Biochemist: The target is an antibiotic biosynthesis monooxygenase from an unclassified Variovorax: MTKRNTEKILRTYGFWILSSLRDECREFLEATTLKELIGSPGNLRSVALFRDQEDGTVEVVIMALWDSMDSVKAFLGKQDLRKPRIDPTIDAKLFDREPYVRQYSLSDPDALALIPPSWR

The starting nanobody, numbered sequentially along its chain, is: QVQLQESGGGLVQPGGSLRLSCAASGRGSGGYRASWFRQAPGKEREFVAVANWDRGITFYADSVQGRFTVSRDDAKNTVYLQMNSLKPEDTAVYYCAIRVWDERGGPLKYWGQGTQVTVSS

Structural biologist: All the structures and outcomes here are computed, with each predicted complex judged at its interface, and none is measured.

Biochemist: What happens on mutating glycine 106 to aspartate, in the binder's CDR3?

Structural biologist: That gives a predicted gain, and the mutant becomes the working design. Glycine only grazes the target's Arg102, whereas aspartate forms a salt bridge with it, a likely source of the benefit. Other contacts shift too: the salt bridge to target Asp55 passes from binder Arg99 to binder Arg33.

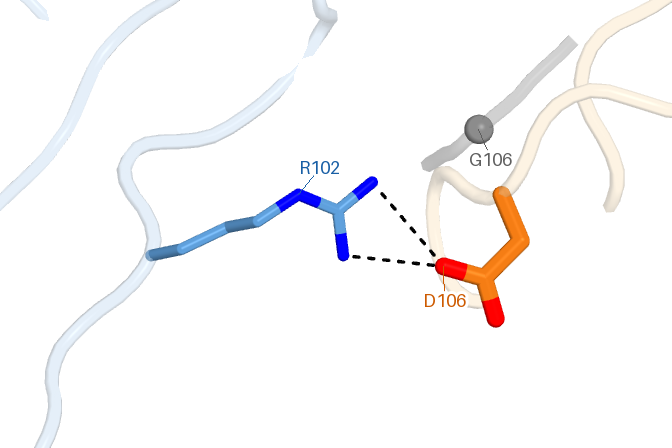
Glycine 106 to aspartate by target Arg102, with the old binder laid onto the new pose, the old side chain gray, the new one orange and target residues blue. Here and below, any dashes link polar atoms that lie close in one sampled model; the text goes by what most predictions agree on, which may be fewer bonds.

Biochemist: And arginine 99 to valine, in the same loop?

Structural biologist: A predicted loss, so arginine stays. It lies against the target's Trp16 and pairs with its Asp96, while valine makes no lasting contact. A short, uncharged side chain probably cannot reach either partner.

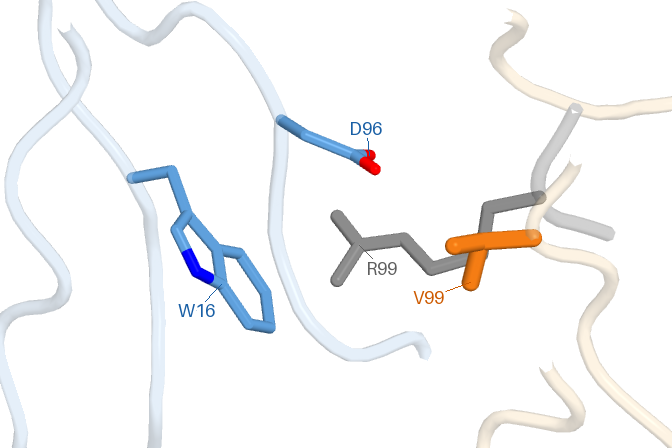
Arginine 99 to valine, with target Trp16 and Asp96.

Biochemist: What about arginine 55 to methionine, in CDR2?

Structural biologist: This is also a predicted loss. The binder's arginine forms a salt bridge with target Asp91, hydrogen bonds to the backbone of Asp91 and Leu94, and rests on Leu94 and Phe95. Methionine lies along target Phe95, Asp96 and Arg97 without those polar bonds. Removing a positive charge near Arg97 apparently does not make up for them.

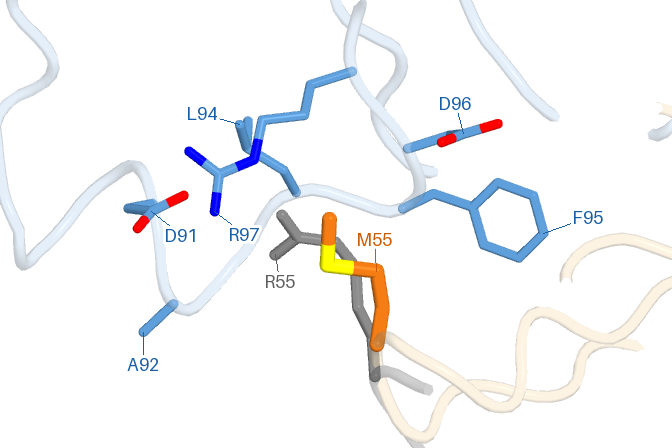
Arginine 55 to methionine, with target Asp91, Leu94, Phe95, Asp96 and Arg97.

Biochemist: How does asparagine 52 to tryptophan fare, also in CDR2?

Structural biologist: It comes out as a predicted loss. Asparagine sits against target Phe95 and hydrogen bonds to its backbone. Tryptophan touches Phe95 and Asp96 but lacks that bond, and binder Arg45 loses its salt bridge to target Glu54. Bulk seems a poor substitute for a well-placed amide.

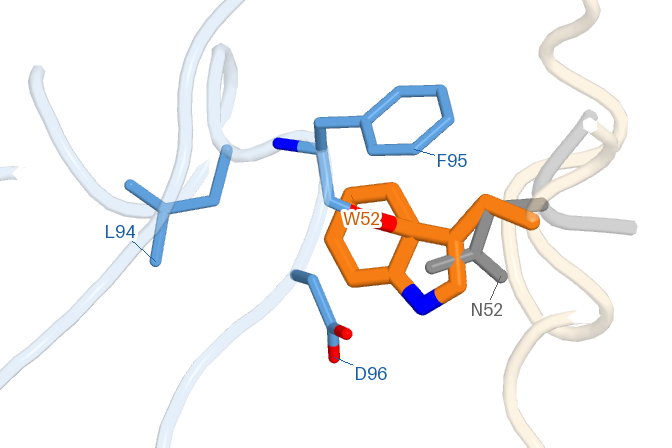
Asparagine 52 to tryptophan, beside target Leu94, Phe95 and Asp96.

Biochemist: And nearby, valine 50 to isoleucine?

Structural biologist: The prediction is essentially unchanged, and valine is kept. Both side chains contact the target's Asp55 and Phe95, so the extra carbon appears to fit without finding a new partner.

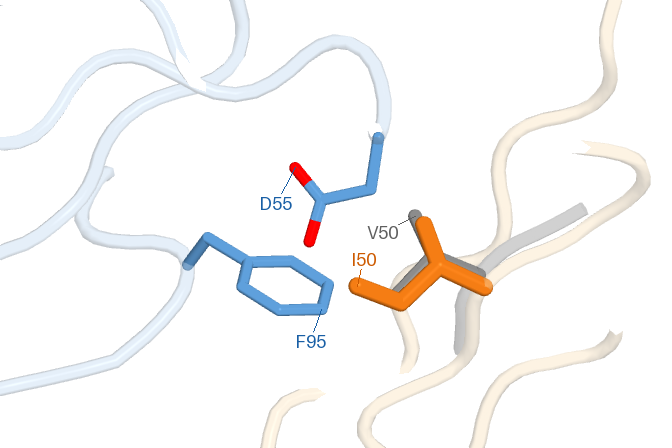
Valine 50 to isoleucine, with target Asp55 and Phe95.

Biochemist: What does asparagine 52 to aspartate do?

Structural biologist: It causes a large predicted loss. The mutant cannot be placed reliably on the target, so there are no new contacts to read. Aspartate has nearly asparagine's shape, but its side chain cannot donate a hydrogen bond to the backbone of target Phe95. It may also repel the neighboring Asp96.

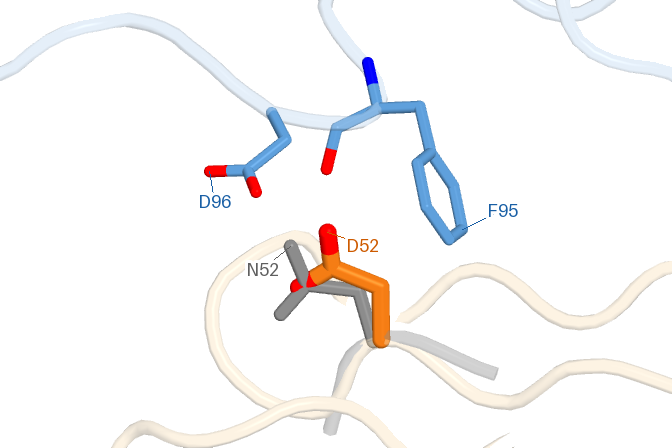
Asparagine 52 to aspartate, laid onto the earlier design's pose by target Phe95 and Asp96.

Biochemist: Back in CDR3, what about glycine 105 to tyrosine?

Structural biologist: The result is a predicted loss. Tyrosine preserves glycine's backbone hydrogen bond to target Arg102 and adds contact with target Pro99 and Tyr100, while binder Lys109 gains a salt bridge to target Glu54. However, binder Arg99 loses its bridge to target Asp96, and binder Arg55 comes off target Phe95. Those disturbances may outweigh the additions.

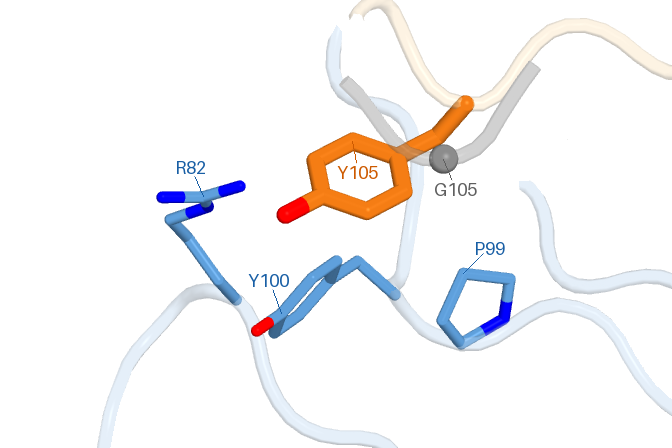
Glycine 105 to tyrosine, with target Arg82, Pro99 and Tyr100.

Biochemist: And arginine 99 to tyrosine?

Structural biologist: Another predicted loss. Like valine, tyrosine holds on to neither Trp16 nor Asp96 of the target. Since a small side chain and a large ring both fall short, arginine's combination of reach and positive charge probably matters.

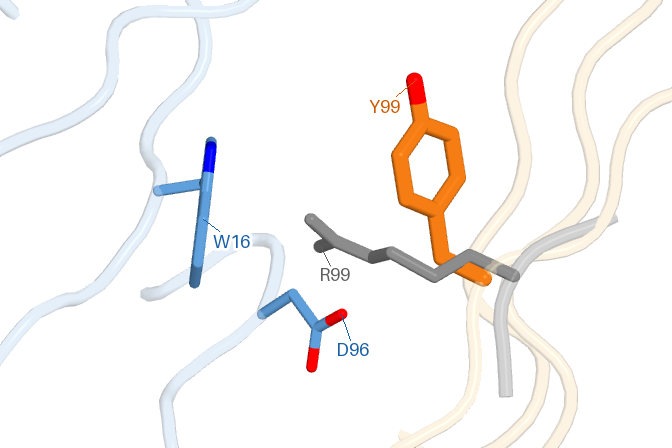
Arginine 99 to tyrosine, near target Trp16 and Asp96.

Biochemist: What comes of arginine 104 to phenylalanine, in CDR3?

Structural biologist: No appreciable change is predicted, so arginine remains. It only brushes the target's Arg82 and Tyr100, and phenylalanine only brushes Tyr100. This position seems peripheral.

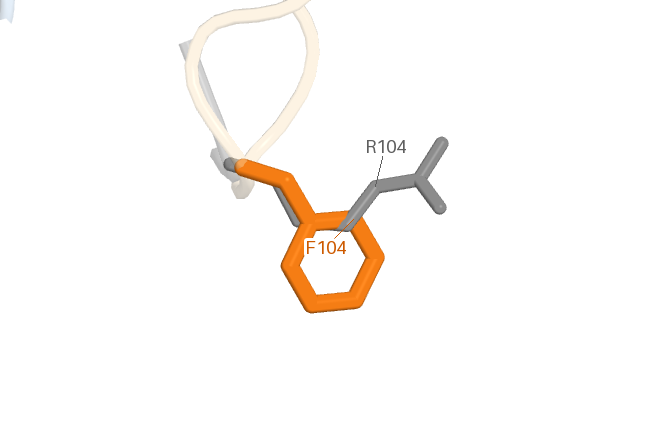
Arginine 104 to phenylalanine, with no target residue close enough to draw.

Biochemist: How about tryptophan 101 to phenylalanine, in that loop too?

Structural biologist: That brings a predicted gain and joins the working design. Tryptophan lies against the target's Trp16, Glu98 and Pro99. Phenylalanine keeps those partners and adds Arg97, suggesting that the smaller ring settles more snugly into this patch.

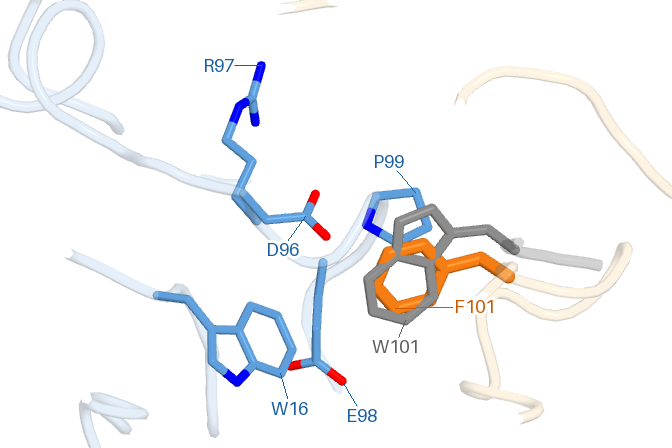
Tryptophan 101 to phenylalanine, with target Trp16 and Asp96 through Pro99.

Biochemist: What if arginine 33 to asparagine, in CDR1, comes together with glycine 105 to isoleucine?

Structural biologist: The pair produces a large predicted loss, with no dependable placement on the target. In the working design, binder Arg33 touches target Trp16 and Phe95, pairs with Asp55 and hydrogen bonds to Thr57, while the backbone of binder Gly105 bonds to target Arg102. Losing the arginine's network could be costly, as could crowding the loop, but neither mutation can be blamed individually.

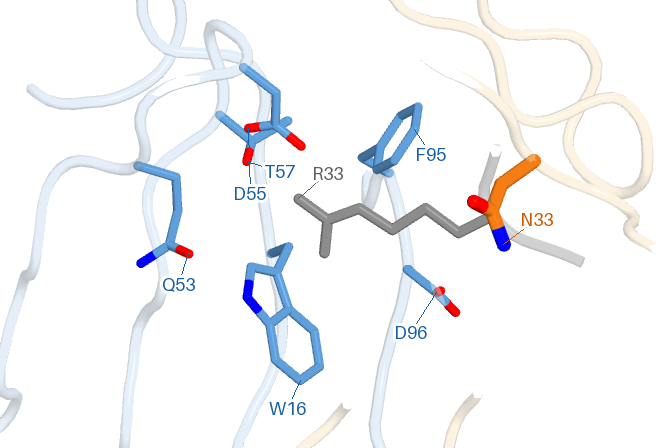
Arginine 33 to asparagine, among target Trp16, Asp55, Thr57, Phe95 and Asp96.

Biochemist: And phenylalanine 101 to leucine?

Structural biologist: A large predicted loss follows. Leucine has no stable hold on the target's Trp16, Arg97, Glu98 or Pro99, all of which the ring touches. Binder Arg99 also lets go of target Trp16 and Asp96. Hydrophobicity alone appears insufficient, and a flat ring may help support the surrounding contacts.

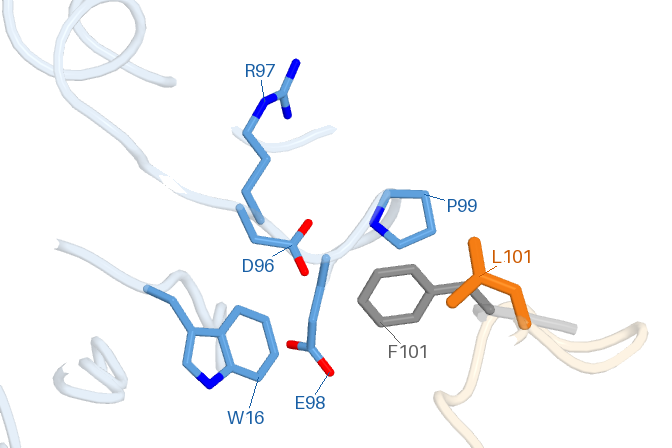
Phenylalanine 101 to leucine, with target Trp16 and Asp96 through Pro99.

Biochemist: What does aspartate 106 to asparagine do?

Structural biologist: It leads to a predicted loss. The salt bridge to target Arg102 becomes a hydrogen bond, and binder Arg55 loses its bond to the backbone of target Leu94. A neutral amide is expected to attract arginine less strongly than a carboxylate does.

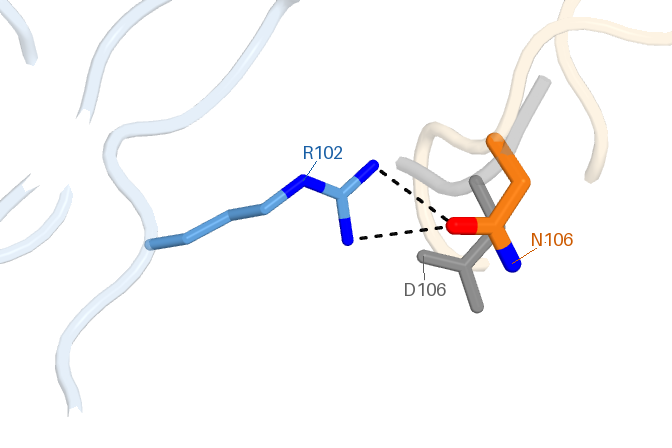
Aspartate 106 to asparagine, beside target Arg102.

Biochemist: And glycine 28 to isoleucine, in CDR1, combined with aspartate 106 to asparagine?

Structural biologist: Together they give a predicted gain, and both enter the working design. Neither glycine nor isoleucine at binder position 28 makes lasting contact, and Asn106 now merely skims target Arg102, though binder Arg33 gains a salt bridge to target Asp96. Since the asparagine alone is a loss, isoleucine seems to make the difference in this pairing. Its own contacts do not explain why, so the effect may be indirect.

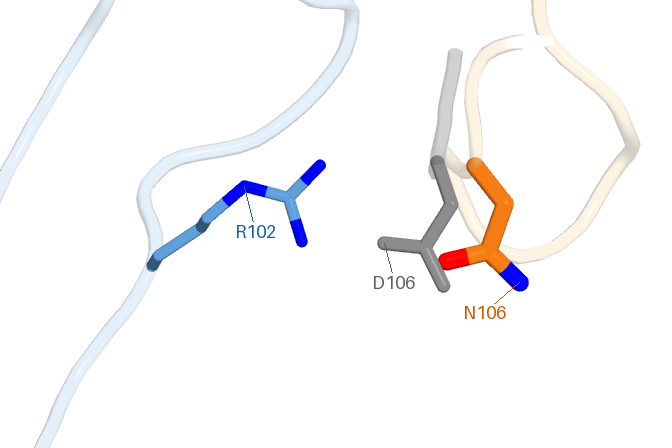
Aspartate 106 to asparagine in the double mutant, with target Arg102.

Biochemist: What about aspartate 54 to glutamate in CDR2, with proline 107 to leucine in CDR3?

Structural biologist: That mutant shows a large predicted loss. Binder position 54 has no settled contact either way, and position 107 trades a faint touch on target Arg102 for one on Trp16. Meanwhile, binder Arg33 loses its contacts with target Trp16, Asp55 and Thr57. Removing a rigid proline might reshape the loop, but the two mutations cannot be separated here.

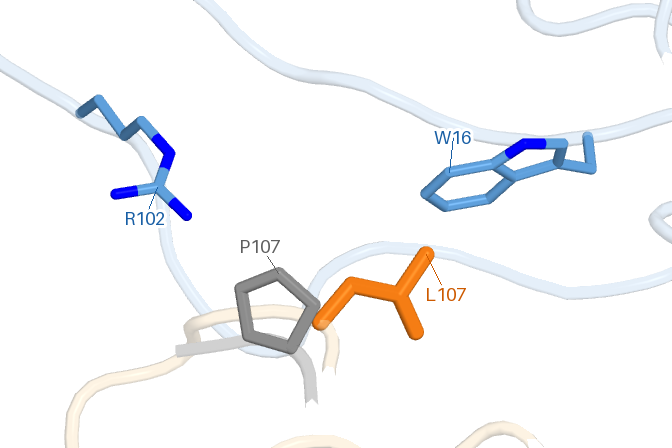
Proline 107 to leucine, with target Trp16 and Arg102.

Biochemist: How does arginine 55 to leucine turn out?

Structural biologist: As a large predicted loss. Leucine still rests on the target's Leu94 and Phe95, but the salt bridge to Asp91 and the backbone hydrogen bonds disappear. As with methionine, this suggests that nonpolar contact cannot replace arginine's charged tip.

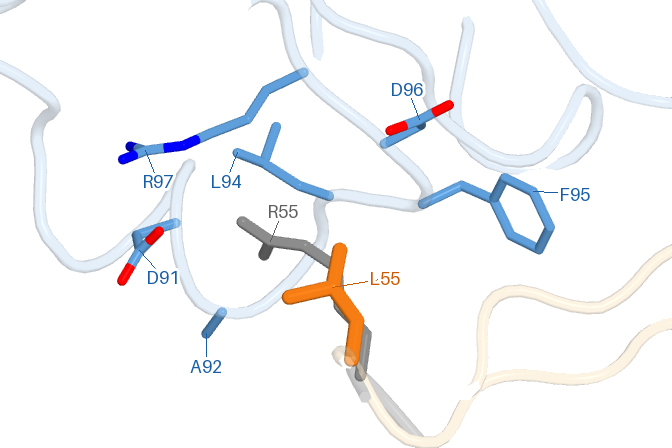
Arginine 55 to leucine, with target Asp91, Leu94, Phe95 and their neighbors.

Biochemist: And phenylalanine 101 to tyrosine?

Structural biologist: Here too the predicted loss is large. Tyrosine keeps the target's Trp16, Glu98 and Pro99 but misses Arg97, as tryptophan does just before its replacement. The hydroxyl may be hard to accommodate, though so modest a change in contacts does not fully explain the size of the loss.

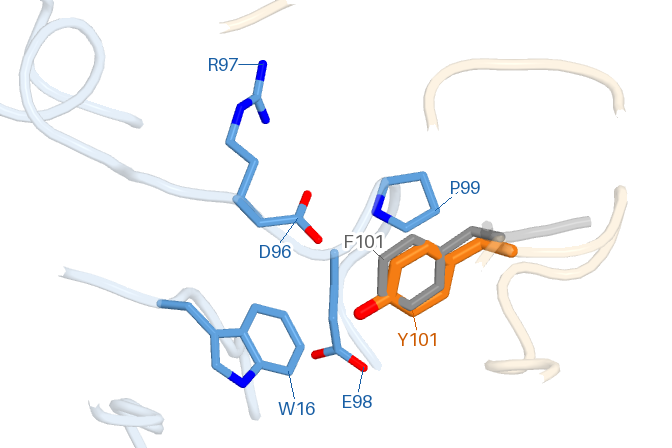
Phenylalanine 101 to tyrosine, with target Trp16 and Asp96 through Pro99.

Biochemist: What does asparagine 52 to aspartate do in the current working design?

Structural biologist: It is again a large predicted loss, and no trustworthy complex emerges. Seeing this in both backgrounds supports the idea that the backbone of target Phe95 needs a neutral hydrogen bond donor opposite it.

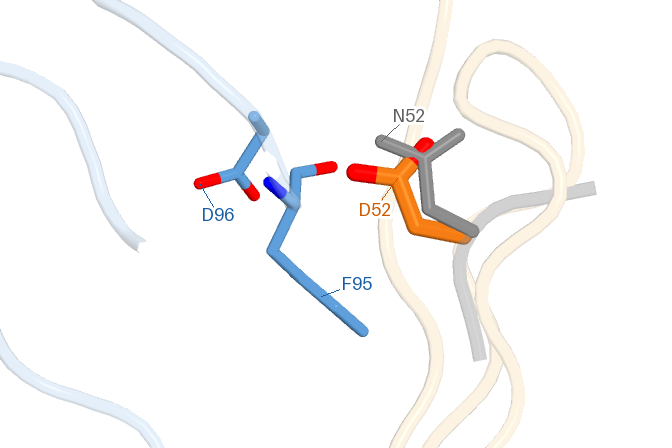
Asparagine 52 to aspartate, overlaid on the earlier design's pose with target Phe95 and Asp96.

Biochemist: Which design comes out best overall?

Structural biologist: The one carrying glycine 28 to isoleucine, tryptophan 101 to phenylalanine and glycine 106 to asparagine, reached by way of aspartate. It shows a large predicted gain over the start, and its interface is modelled with confidence.

Its sequence is: QVQLQESGGGLVQPGGSLRLSCAASGRISGGYRASWFRQAPGKEREFVAVANWDRGITFYADSVQGRFTVSRDDAKNTVYLQMNSLKPEDTAVYYCAIRVFDERGNPLKYWGQGTQVTVSS

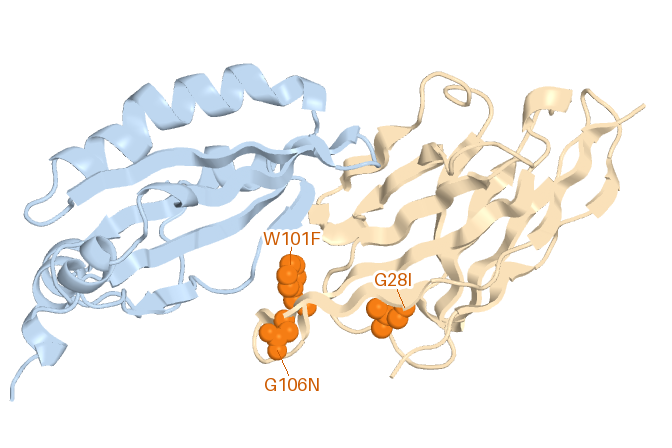
The whole final complex, with the target pale blue, the binder pale orange and side chains that differ from the start as orange spheres.

Biochemist: So what does this target want from a binder?

Structural biologist: The predictions favor arginines that meet the target's acidic residues while lying against its aromatic ones. Binder Arg33 pairs with target Asp55 and Asp96, binder Arg55 with target Asp91 and the nearby backbone, and binder Arg99 with target Asp96 beside Trp16. They also favor asparagine at binder position 52, bonded to the backbone of target Phe95, and phenylalanine at 101, against target Trp16 and Arg97 through Pro99.

Around that core, binder Val50, Ile57 and Phe59 cover target Phe95 and Leu18, while framework residues Phe37, Arg45 and Phe47 meet target Glu54 and Asp55. Of these, only position 50 is varied, and it tolerates isoleucine. Binder Gly105 holds target Arg102 through its backbone, and a negative charge at 106 appears helpful but dispensable alongside Ile28.

In the binder, the predictions argue against uncharged replacements at 55 or 99, an acid or a bulky ring at 52, leucine or tyrosine at 101, and tyrosine at 105. Extra contact seems of little use when it disturbs the central arginines.